Mutations in a minibinder against Paracoccus peptide-methionine (S)-S-oxide reductase

The starting design was a 72-residue helical minibinder that laid its fourth helix against peptide-methionine (S)-S-oxide reductase from Paracoccus, with support from its first helix. All structures and binding changes described here were computed, not measured.

Target sequence: MVQSSGFGGGCHWCTEAVFQSLRGVMDVKQGFIASSPPHDSFSEAVAVTWDPALITFDDLIAVHLATHSSASHHKMRGKYRSAIYVHDAADGEAARRIIDMIAQQTDSDIVTEVLSFEAFKPSDTRFKDYYVRNRNGPFCEAYIEPKLALLRQRFAGLWLDAATDV

Starting binder: QFSKADRKLIRRLIRYAEQQSGASYSTLMDIAKKSSSVEEVVKNLKKYLKSIGAGDDVLIELQKFLDMHQYQ

This is the structural model for those sequences.
């Protein structure tokens, strides 16, 4: 049985690449997510579908918090709202618990919010699968490759074990 | 002036812009040399590229560079 949530907290080209690189992630939709007021504006995010037998919600949240500025009240927060978007209260409680545990373990003030998933607006299709299409480009070198290097180093067990391009 | 890291980023932006628009490297580099910040480089490159008819996808990517530079 598949599970799904939204993840925001940086440019959705970068976030798309991070989640596409993880084992057990079945689909990543690049776009914008809105929640309920006061978070009802669309903010850059991805909608992720995964197989919970292969990767857990705990793992996805840990990866997300490690690969964006999850402890910074950034001036770009309207465009890059730091959030986990959930479809029900049980997932909301789980996400808050996971964030709190990570915050305690790392002694950091994590600003990432747990919000309801209320609406999704897809990106222009020209930018879908941005990393796959632009691997050697300057954006990927500057902003995506460092995040993927972090995943290979700190989350090696979650890294997609295919030696093939997608 | 520009840090070593910023110069590397600027050179990569110029190569990208050259490849996507056909604008000459020397023209794009001159624009960058007249600029005093990475923000100004991106702004001036976008203005020039728009004036020669570059597609909006090039302009959007340059804006993403600026956004990520400021976000970091």
């Amino acid at each position: 049985m598949v599970q799904s949530s939204g993840f925001g907290g940086g440019c959705h080209w970068c976030t798309e690449a991070v989640f596409q690189s993880l084992r057990g992630v079945m689909d990543v939709k690049q776009g914008f997510i809105a929640s309920s007021p006061p978070h009802d504006s669309f903010s850059e995010a991805v909608a992720v579908t995964w197989d919970p037998a292969l990767i857990t919600f705990d793992d996805l949240i840990a990866v997300h918090l490690a690969t964006h500025s999850s402890a910074s009240h950034h001036k770009m927060r309207g465009k890059y709202r730091s959030a986990i978007y959930v479809h029900d209260a049980a997932d909301g409680e789980a996400a808050r618990r996971i964030i709190d545990m990570i915050a305690q373990q790392t002694d950091s003030d994590i600003v990432t919010e747990v919000l309801s998933f209320e609406a999704f607006k897809p990106s222009d299709t020209r930018f879908k699968d941005y990393y796959v299409r632009n691997r050697n480009g300057p954006f990927c070198e500057a902003y995506i490759e460092p995040k993927l290097a972090l995943l290979r180093q700190r989350f090696a067990g979650l890294w997609l074990d295919a030696a093939t391009d997608v | 002036q520009f840090s070593k890291a910023d110069r590397k980023l600027i050179r990569r932006l110029i190569r990208y812009a050259e490849q996507q628009s056909g604008a000459s490297y020397s023209t794009l580099m001159d624009i960058a040399k007249k600029s005093s910040s990475v923000e100004e480089v991106v702004k001036n490159l976008k203005k020039y590229l728009k004036s020669i008819g570059a597609g909006d996808d090039v302009l959007i990517e340059l804006q993403k560079f600026l956004d990520m530079h400021q976000y970091q």

Binder Lys64 and Met68 lay centrally, against target Cys11 and nearby aromatic rings. Helix 4 began beside target Arg126 and Phe127 and ended near target His74, while helix 1 rested on target Pro138. Each candidate was compared with its parent, the best design up to that point.

The first candidate combined E18S, E61N and F65Q. Binder Glu18, in helix 1, had no lasting contact; Glu61 touched target Trp13 and hydrogen-bonded to Tyr130; and binder Phe65 lay against target Pro138, Phe139 and Tyr143. The candidate scored above the start and became the parent. Asn61 kept the glutamate's contacts, while Gln65 touched target Tyr143 and formed a backbone hydrogen bond with it. Binder Arg12 also bonded to that tyrosine. Shedding charge beside Trp13 may have helped, although the mutations were not separated here.

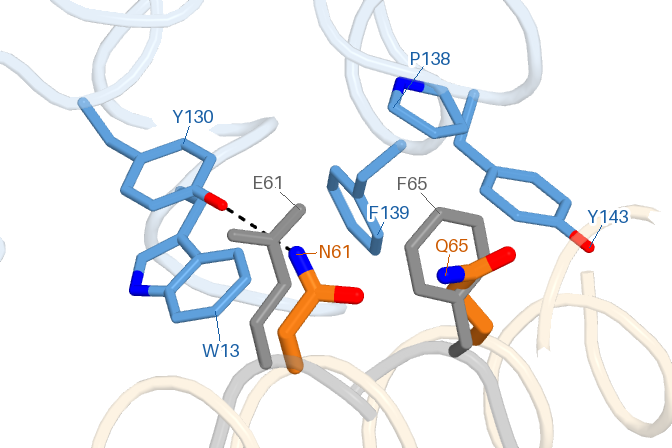
E61N and F65Q near target Trp13, Tyr130 and Tyr143, with old side chains gray, new ones orange and target residues blue. Only one of the repeated predictions is pictured each time, with dashes for its possible hydrogen bonds; the text goes by what most predictions agree on, which may be fewer bonds.

D67V replaced a helix 4 aspartate that formed a salt bridge with target Lys79 and a hydrogen bond with Tyr80. It was predicted to destabilize the complex greatly. The binder adopted another pose, with Val67 against target Trp13 and Tyr130, suggesting that the carboxylate had helped orient the helix.

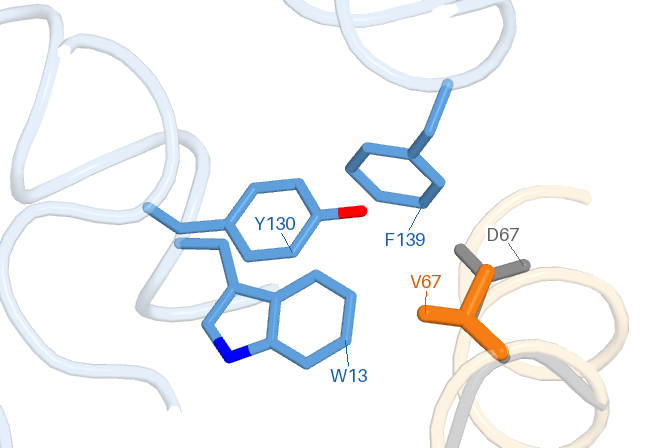
D67V near target Trp13, Tyr130 and Phe139, with the old binder superimposed on the new pose.

R12S, Q65M and D67K came together. Arg12 had contacted target Pro138, Ala142 and Tyr143, Gln65 had met target Tyr143, and Asp67 had held target Lys79 and Tyr80. This candidate scored below the parent. Ser12 only grazed Pro138, Met65 met target Phe139, and Lys67 found no stable partner. Reversing the charge opposite Lys79 plausibly contributed.

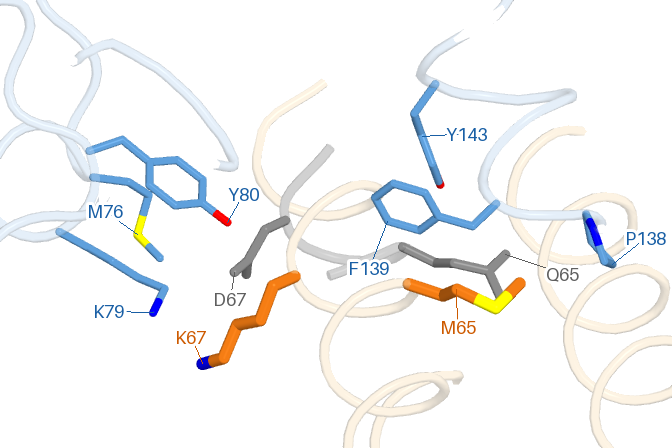
D67K and Q65M with target Lys79, Tyr80, Phe139 and Tyr143.

The next candidate carried N61W, D67W and Y71N, at helix 4 positions that had engaged target Trp13 and Tyr130, Lys79 and Tyr80, and Ser69 and His74, respectively. The combination was computed to be highly unfavorable. The binder could not be placed reliably, so no particular contact could explain the result.

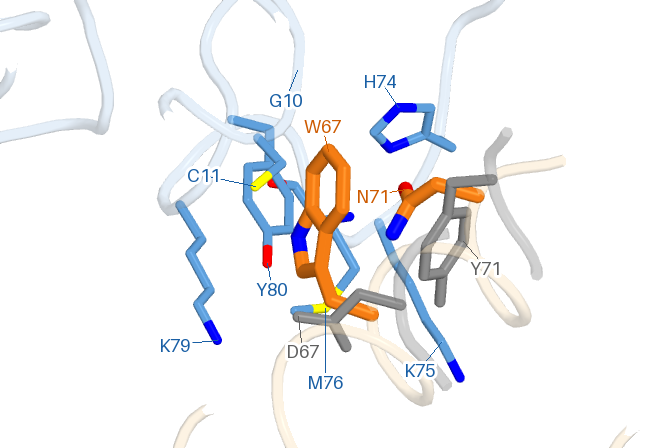
Y71N and D67W near target His74, Lys79 and Tyr80, with the variant superimposed on the earlier pose.

K64W altered the central lysine, which lay along target Cys11, Trp13 and Phe139 and paired with Glu44. Binding was predicted to be severely impaired. Trp64 touched target Cys11, Trp13, Glu44 and Lys79, and binder Asp67 lost its hydrogen bond to target Tyr80. A bulky neutral ring apparently could not replace the salt bridge.

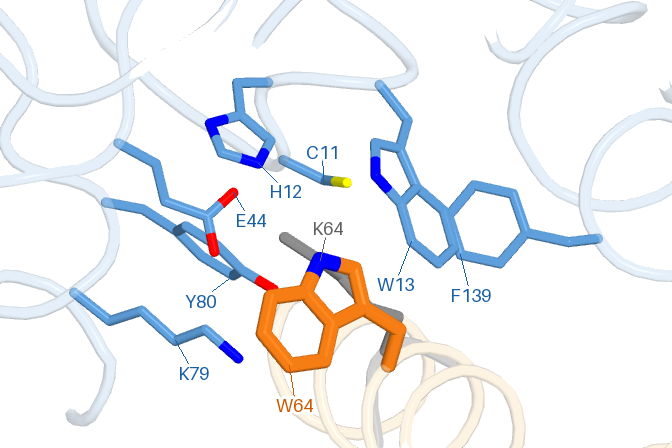
K64W among target Cys11, Trp13, Glu44 and Lys79.

R12N shortened the helix 1 residue that touched target Pro138 and Ala142 and hydrogen-bonded to Tyr143. It was predicted to improve binding and was carried forward. Asn12 retained only Pro138, while binder Gln65 gained contact with target Phe139. A compact side chain may have let helix 4 settle more comfortably.

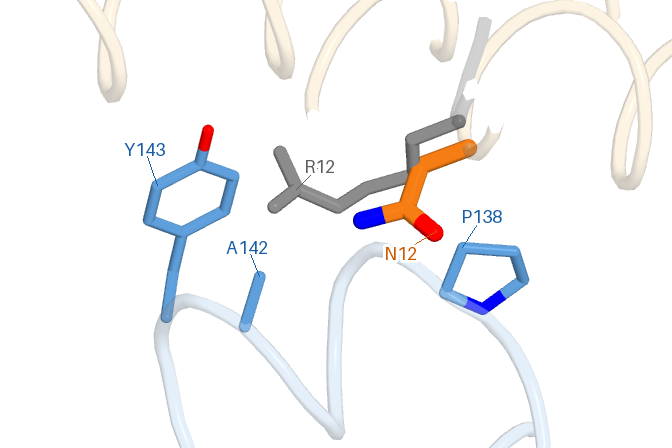
R12N beside target Pro138, Ala142 and Tyr143.

M68F exchanged the methionine nestled among target Cys11, Tyr80, Phe139 and Tyr143. The candidate scored far below the parent. Phe68 reached target Gly10 but left Phe139, and binder Asp56 lost its salt bridge to target Arg126. This site probably accommodates a flexible thioether better than a rigid ring.

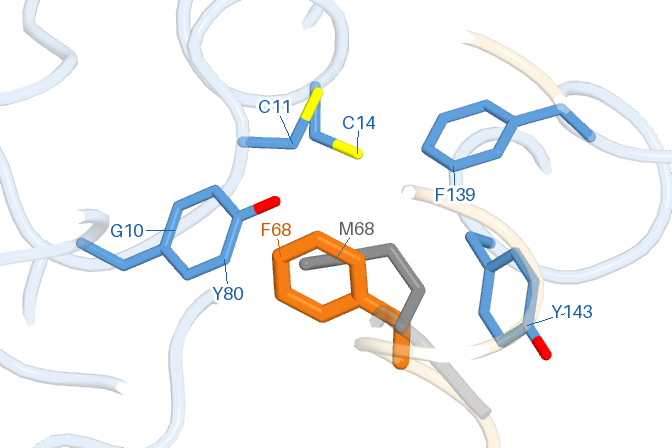
M68F among target Gly10, Cys11, Tyr80, Phe139 and Tyr143.

D57Q neutralized an aspartate early in helix 4 that paired with target Arg126 and touched Phe127. Predicted binding was essentially unchanged, and the parent was kept. Gln57 still touched Phe127 and hydrogen-bonded to Arg126, which may have compensated for the lost charge.

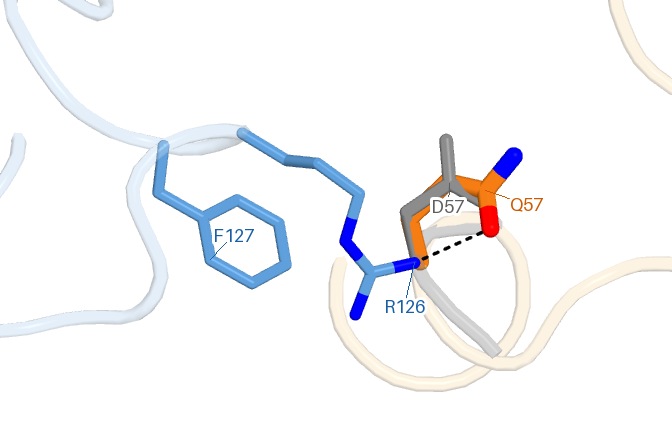
D57Q beside target Arg126 and Phe127.

N12W, M68F and Y71L were then combined. Asn12 had touched target Pro138, Met68 the aromatic site around target Cys11, and Tyr71 target Ser69, His74, Lys75 and Met76. A large destabilization was predicted. Trp12 met target Gly137 and Pro138, Phe68 added target Gly10, and Leu71 kept His74 and Met76, but binder Arg15 and Tyr16 left Pro138. M68F, already costly alone, may explain much of the loss.

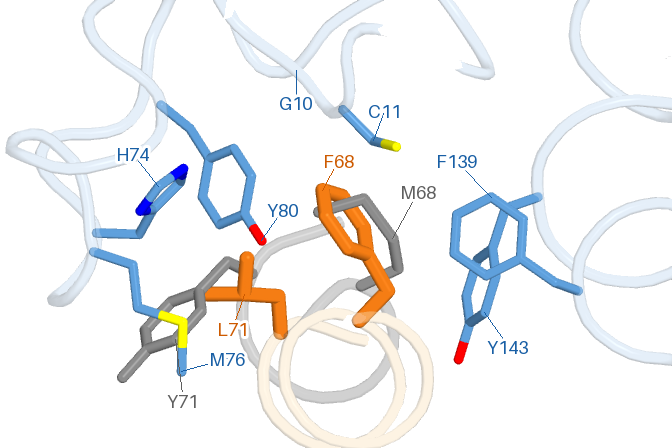
M68F and Y71L with target Cys11, His74, Met76 and Tyr80.

Another candidate joined N61W, K64M and Q72L. Asn61 had contacted target Trp13 and Tyr130, Lys64 had paired with target Glu44, and the binder's terminal Gln72 had only brushed the surface. It scored far below the parent. Trp61 added target Pro138 and Leu72 reached target Tyr143, while Met64 kept the lysine's packing without its salt bridge, a likely part of the cost.

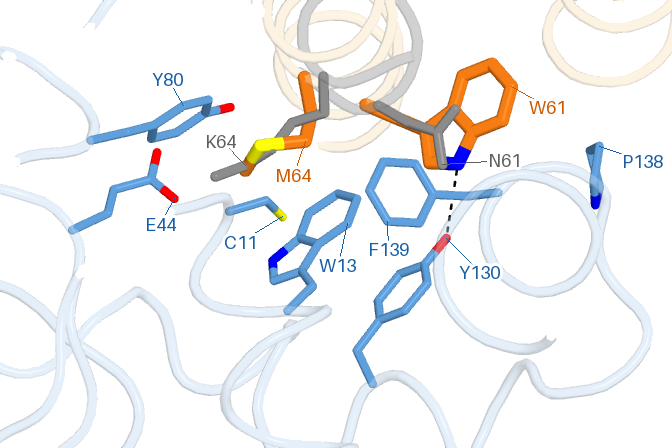
K64M and N61W with target Trp13, Glu44, Tyr130 and Pro138.

N61H changed only the asparagine beside target Trp13 and Tyr130. It was computed to be unfavorable. His61 preserved the hydrogen bond and added packing against target Tyr130 and Phe139, but binder Tyr16, Ile60 and Gln65 lost packing against target Pro138, Trp13 and Tyr143, respectively. The ring seemed to gain contacts at its neighbors' expense.

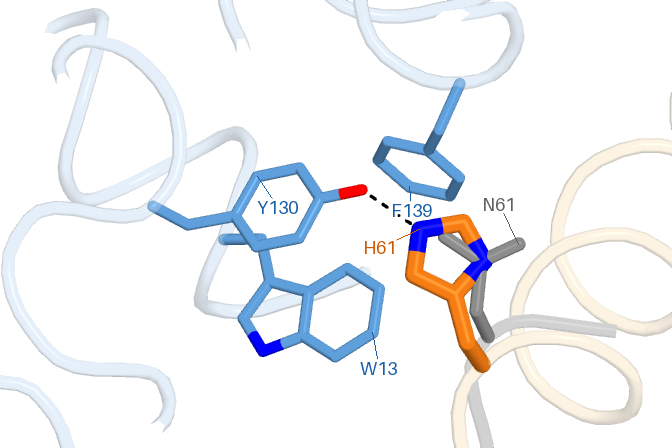
N61H among target Trp13, Tyr130 and Phe139.

K64R substituted arginine for the lysine spanning target Cys11, Trp13, Phe139 and Glu44. The mutation was predicted to impair binding. Arg64 kept the packing and salt bridge but approached target Lys79, and binder Met68 left target Tyr80. Repulsion between the positive groups may have been responsible.

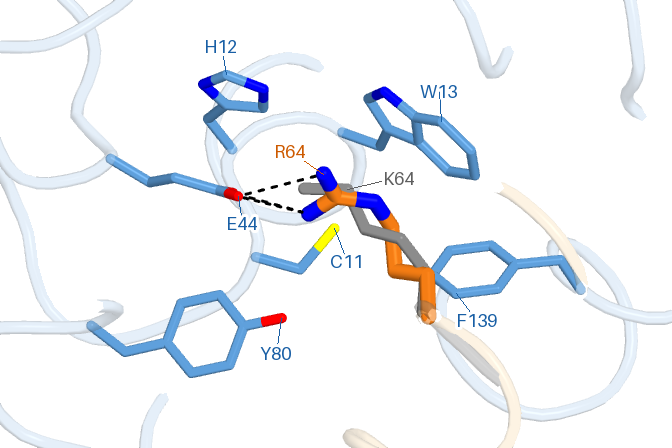
K64R with target Cys11, Trp13, Glu44 and Phe139.

D57G, N61H and H69F all lay in helix 4. Asp57 had engaged target Arg126 and Phe127, Asn61 had met target Trp13 and Tyr130, and His69 had skimmed target Tyr143. The set was predicted to destabilize the complex markedly. Gly57 nearly lost contact, His61 kept both partners, and Phe69 made a backbone hydrogen bond with Tyr143. Glycine's low helix propensity may have compounded the cost of N61H.

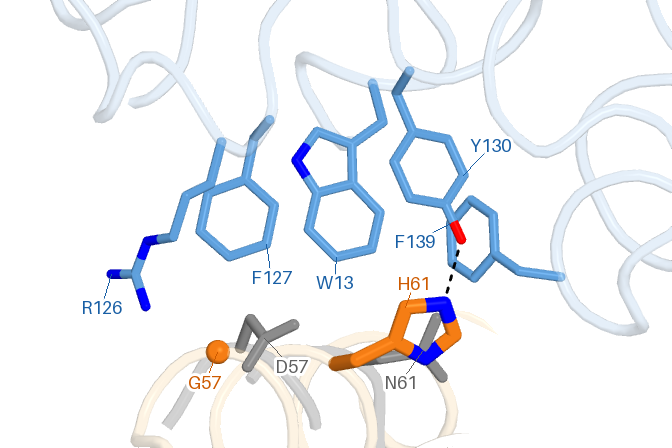
N61H and D57G with target Trp13, Arg126, Phe127 and Tyr130.

D57Y put a ring in place of the aspartate facing target Arg126 and Phe127. It scored about level with the parent and was not retained. Tyr57 lay against both residues and hydrogen-bonded to target Asn134, apparently an even trade for the salt bridge.

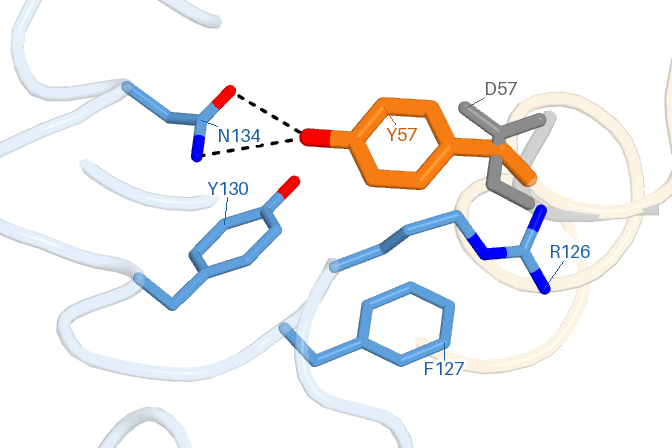
D57Y near target Arg126, Phe127 and Asn134.

Q20K, K47E and Q72N changed noncontacting positions in helices 1 and 3 along with the loosely placed terminal glutamine. The computed effect was about neutral, so the parent stayed. Lys20 and Glu47 remained unengaged, while Asn72 formed a backbone hydrogen bond with target Ser69 and also bonded to Lys147. Such bonds at a chain end may add little.

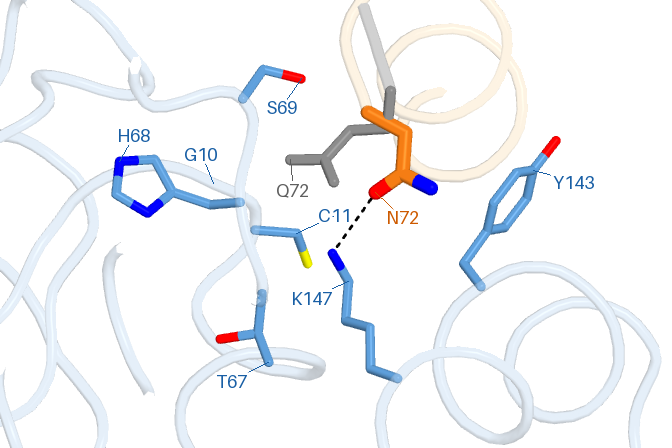
Q72N near target His68, Ser69 and Lys147.

N12Y enlarged the helix 1 asparagine resting on target Pro138. The change was computed to be strongly unfavorable. Tyr12 still touched the proline, but binder Arg15 and Tyr16 no longer did, and Arg15 lost its salt bridge to target Glu141. The same losses had accompanied N12W, suggesting that rings here displace helix 1.

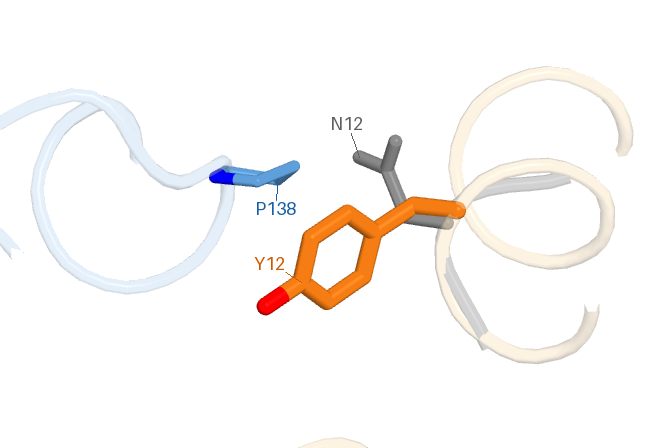
N12Y beside target Pro138, with the old binder superimposed on the new pose.

N61E restored the original glutamate where asparagine contacted target Trp13 and Tyr130. It was predicted to impair binding sharply. The pose shifted, with Glu61 pairing with target Lys79 and bonding to Tyr80 but lying near the negative target Glu44. Charge here probably competes with the parent's arrangement, supporting a role for E61N in the first candidate.

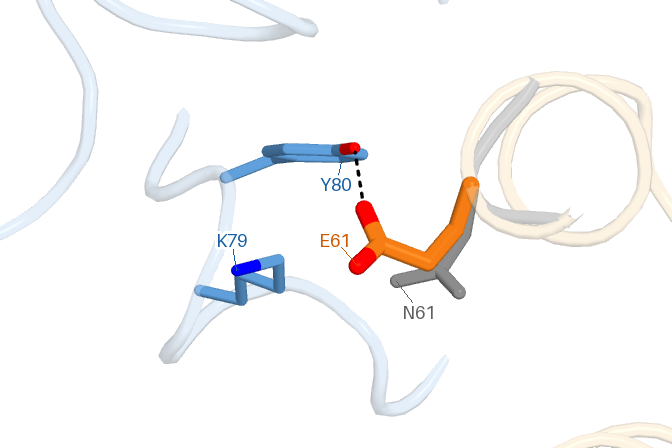
N61E near target Lys79 and Tyr80, with the old binder superimposed on the new pose.

K64I placed a branched hydrocarbon where lysine touched target Cys11, Trp13 and Phe139 and paired with Glu44. This candidate scored far below the parent. Ile64 preserved the packing but not the ion pair, again pointing to a need for positive charge.

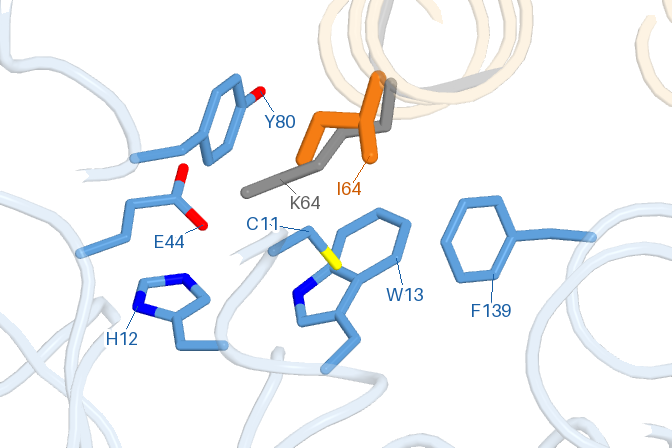
K64I with target Cys11, Trp13, Glu44 and Phe139.

N12R, K33R and K47E altered the asparagine on target Pro138 and noncontacting lysines in helices 2 and 3. Together they were predicted to destabilize the complex. Arg12 regained target Ala142 and Tyr143, while binder Arg33 and Glu47 had no lasting partners. The contacts did not explain the decline, though it agreed with the earlier preference for asparagine.

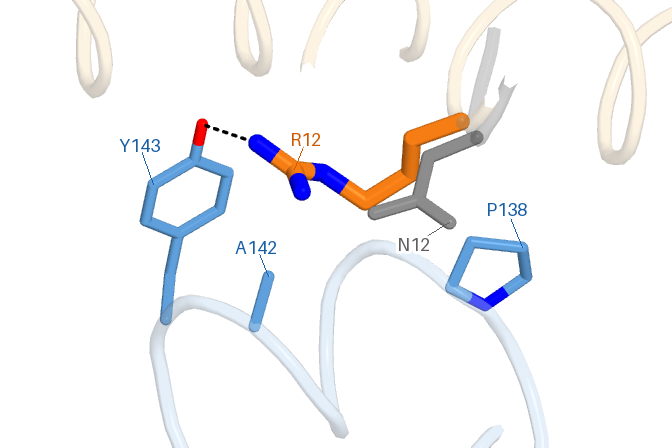
N12R beside target Pro138, Ala142 and Tyr143.

The best design overall carried R12N, E18S, E61N and F65Q. It had a confidently modelled interface and was predicted to bind far better than the start.

Final binder: QFSKADRKLIRNLIRYASQQSGASYSTLMDIAKKSSSVEEVVKNLKKYLKSIGAGDDVLINLQKQLDMHQYQ

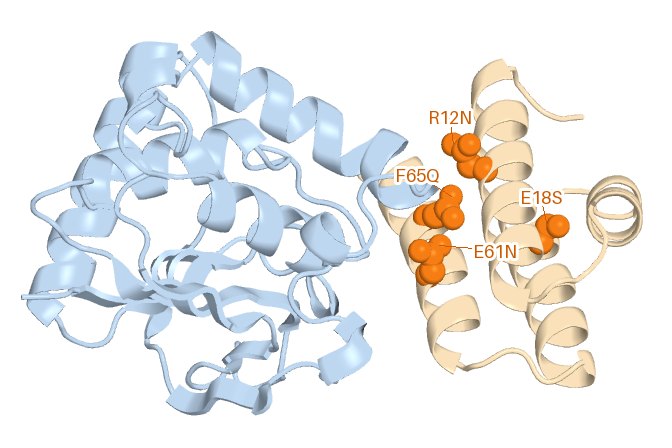
The final complex, with the target pale blue, the binder pale orange and side chains differing from the start as orange spheres.

For this target, the predictions favor an interface carried by binder positions 61, 64, 67 and 68. Position 61 suits a small neutral hydrogen-bonding group beside target Trp13 and Tyr130. Position 64 suits lysine, which both packs and reaches target Glu44; arginine was costly and neutral replacements much more so. Aspartate at 67 complements target Lys79 and Tyr80, and flexible methionine at 68 fits the aromatic site around target Cys11. In helix 1, compact Asn12 appears to leave room for binder Arg15 and Tyr16 on target Pro138.

Binder Ile60, Gln65 and Tyr71 add contacts but were never varied alone, and position 57 tolerates glutamine or tyrosine. The predictions argue against bulky residues at 12, negative charge or rings at 61, loss of the charges at 64 and 67, and phenylalanine at 68, even when the substitution brings new contacts.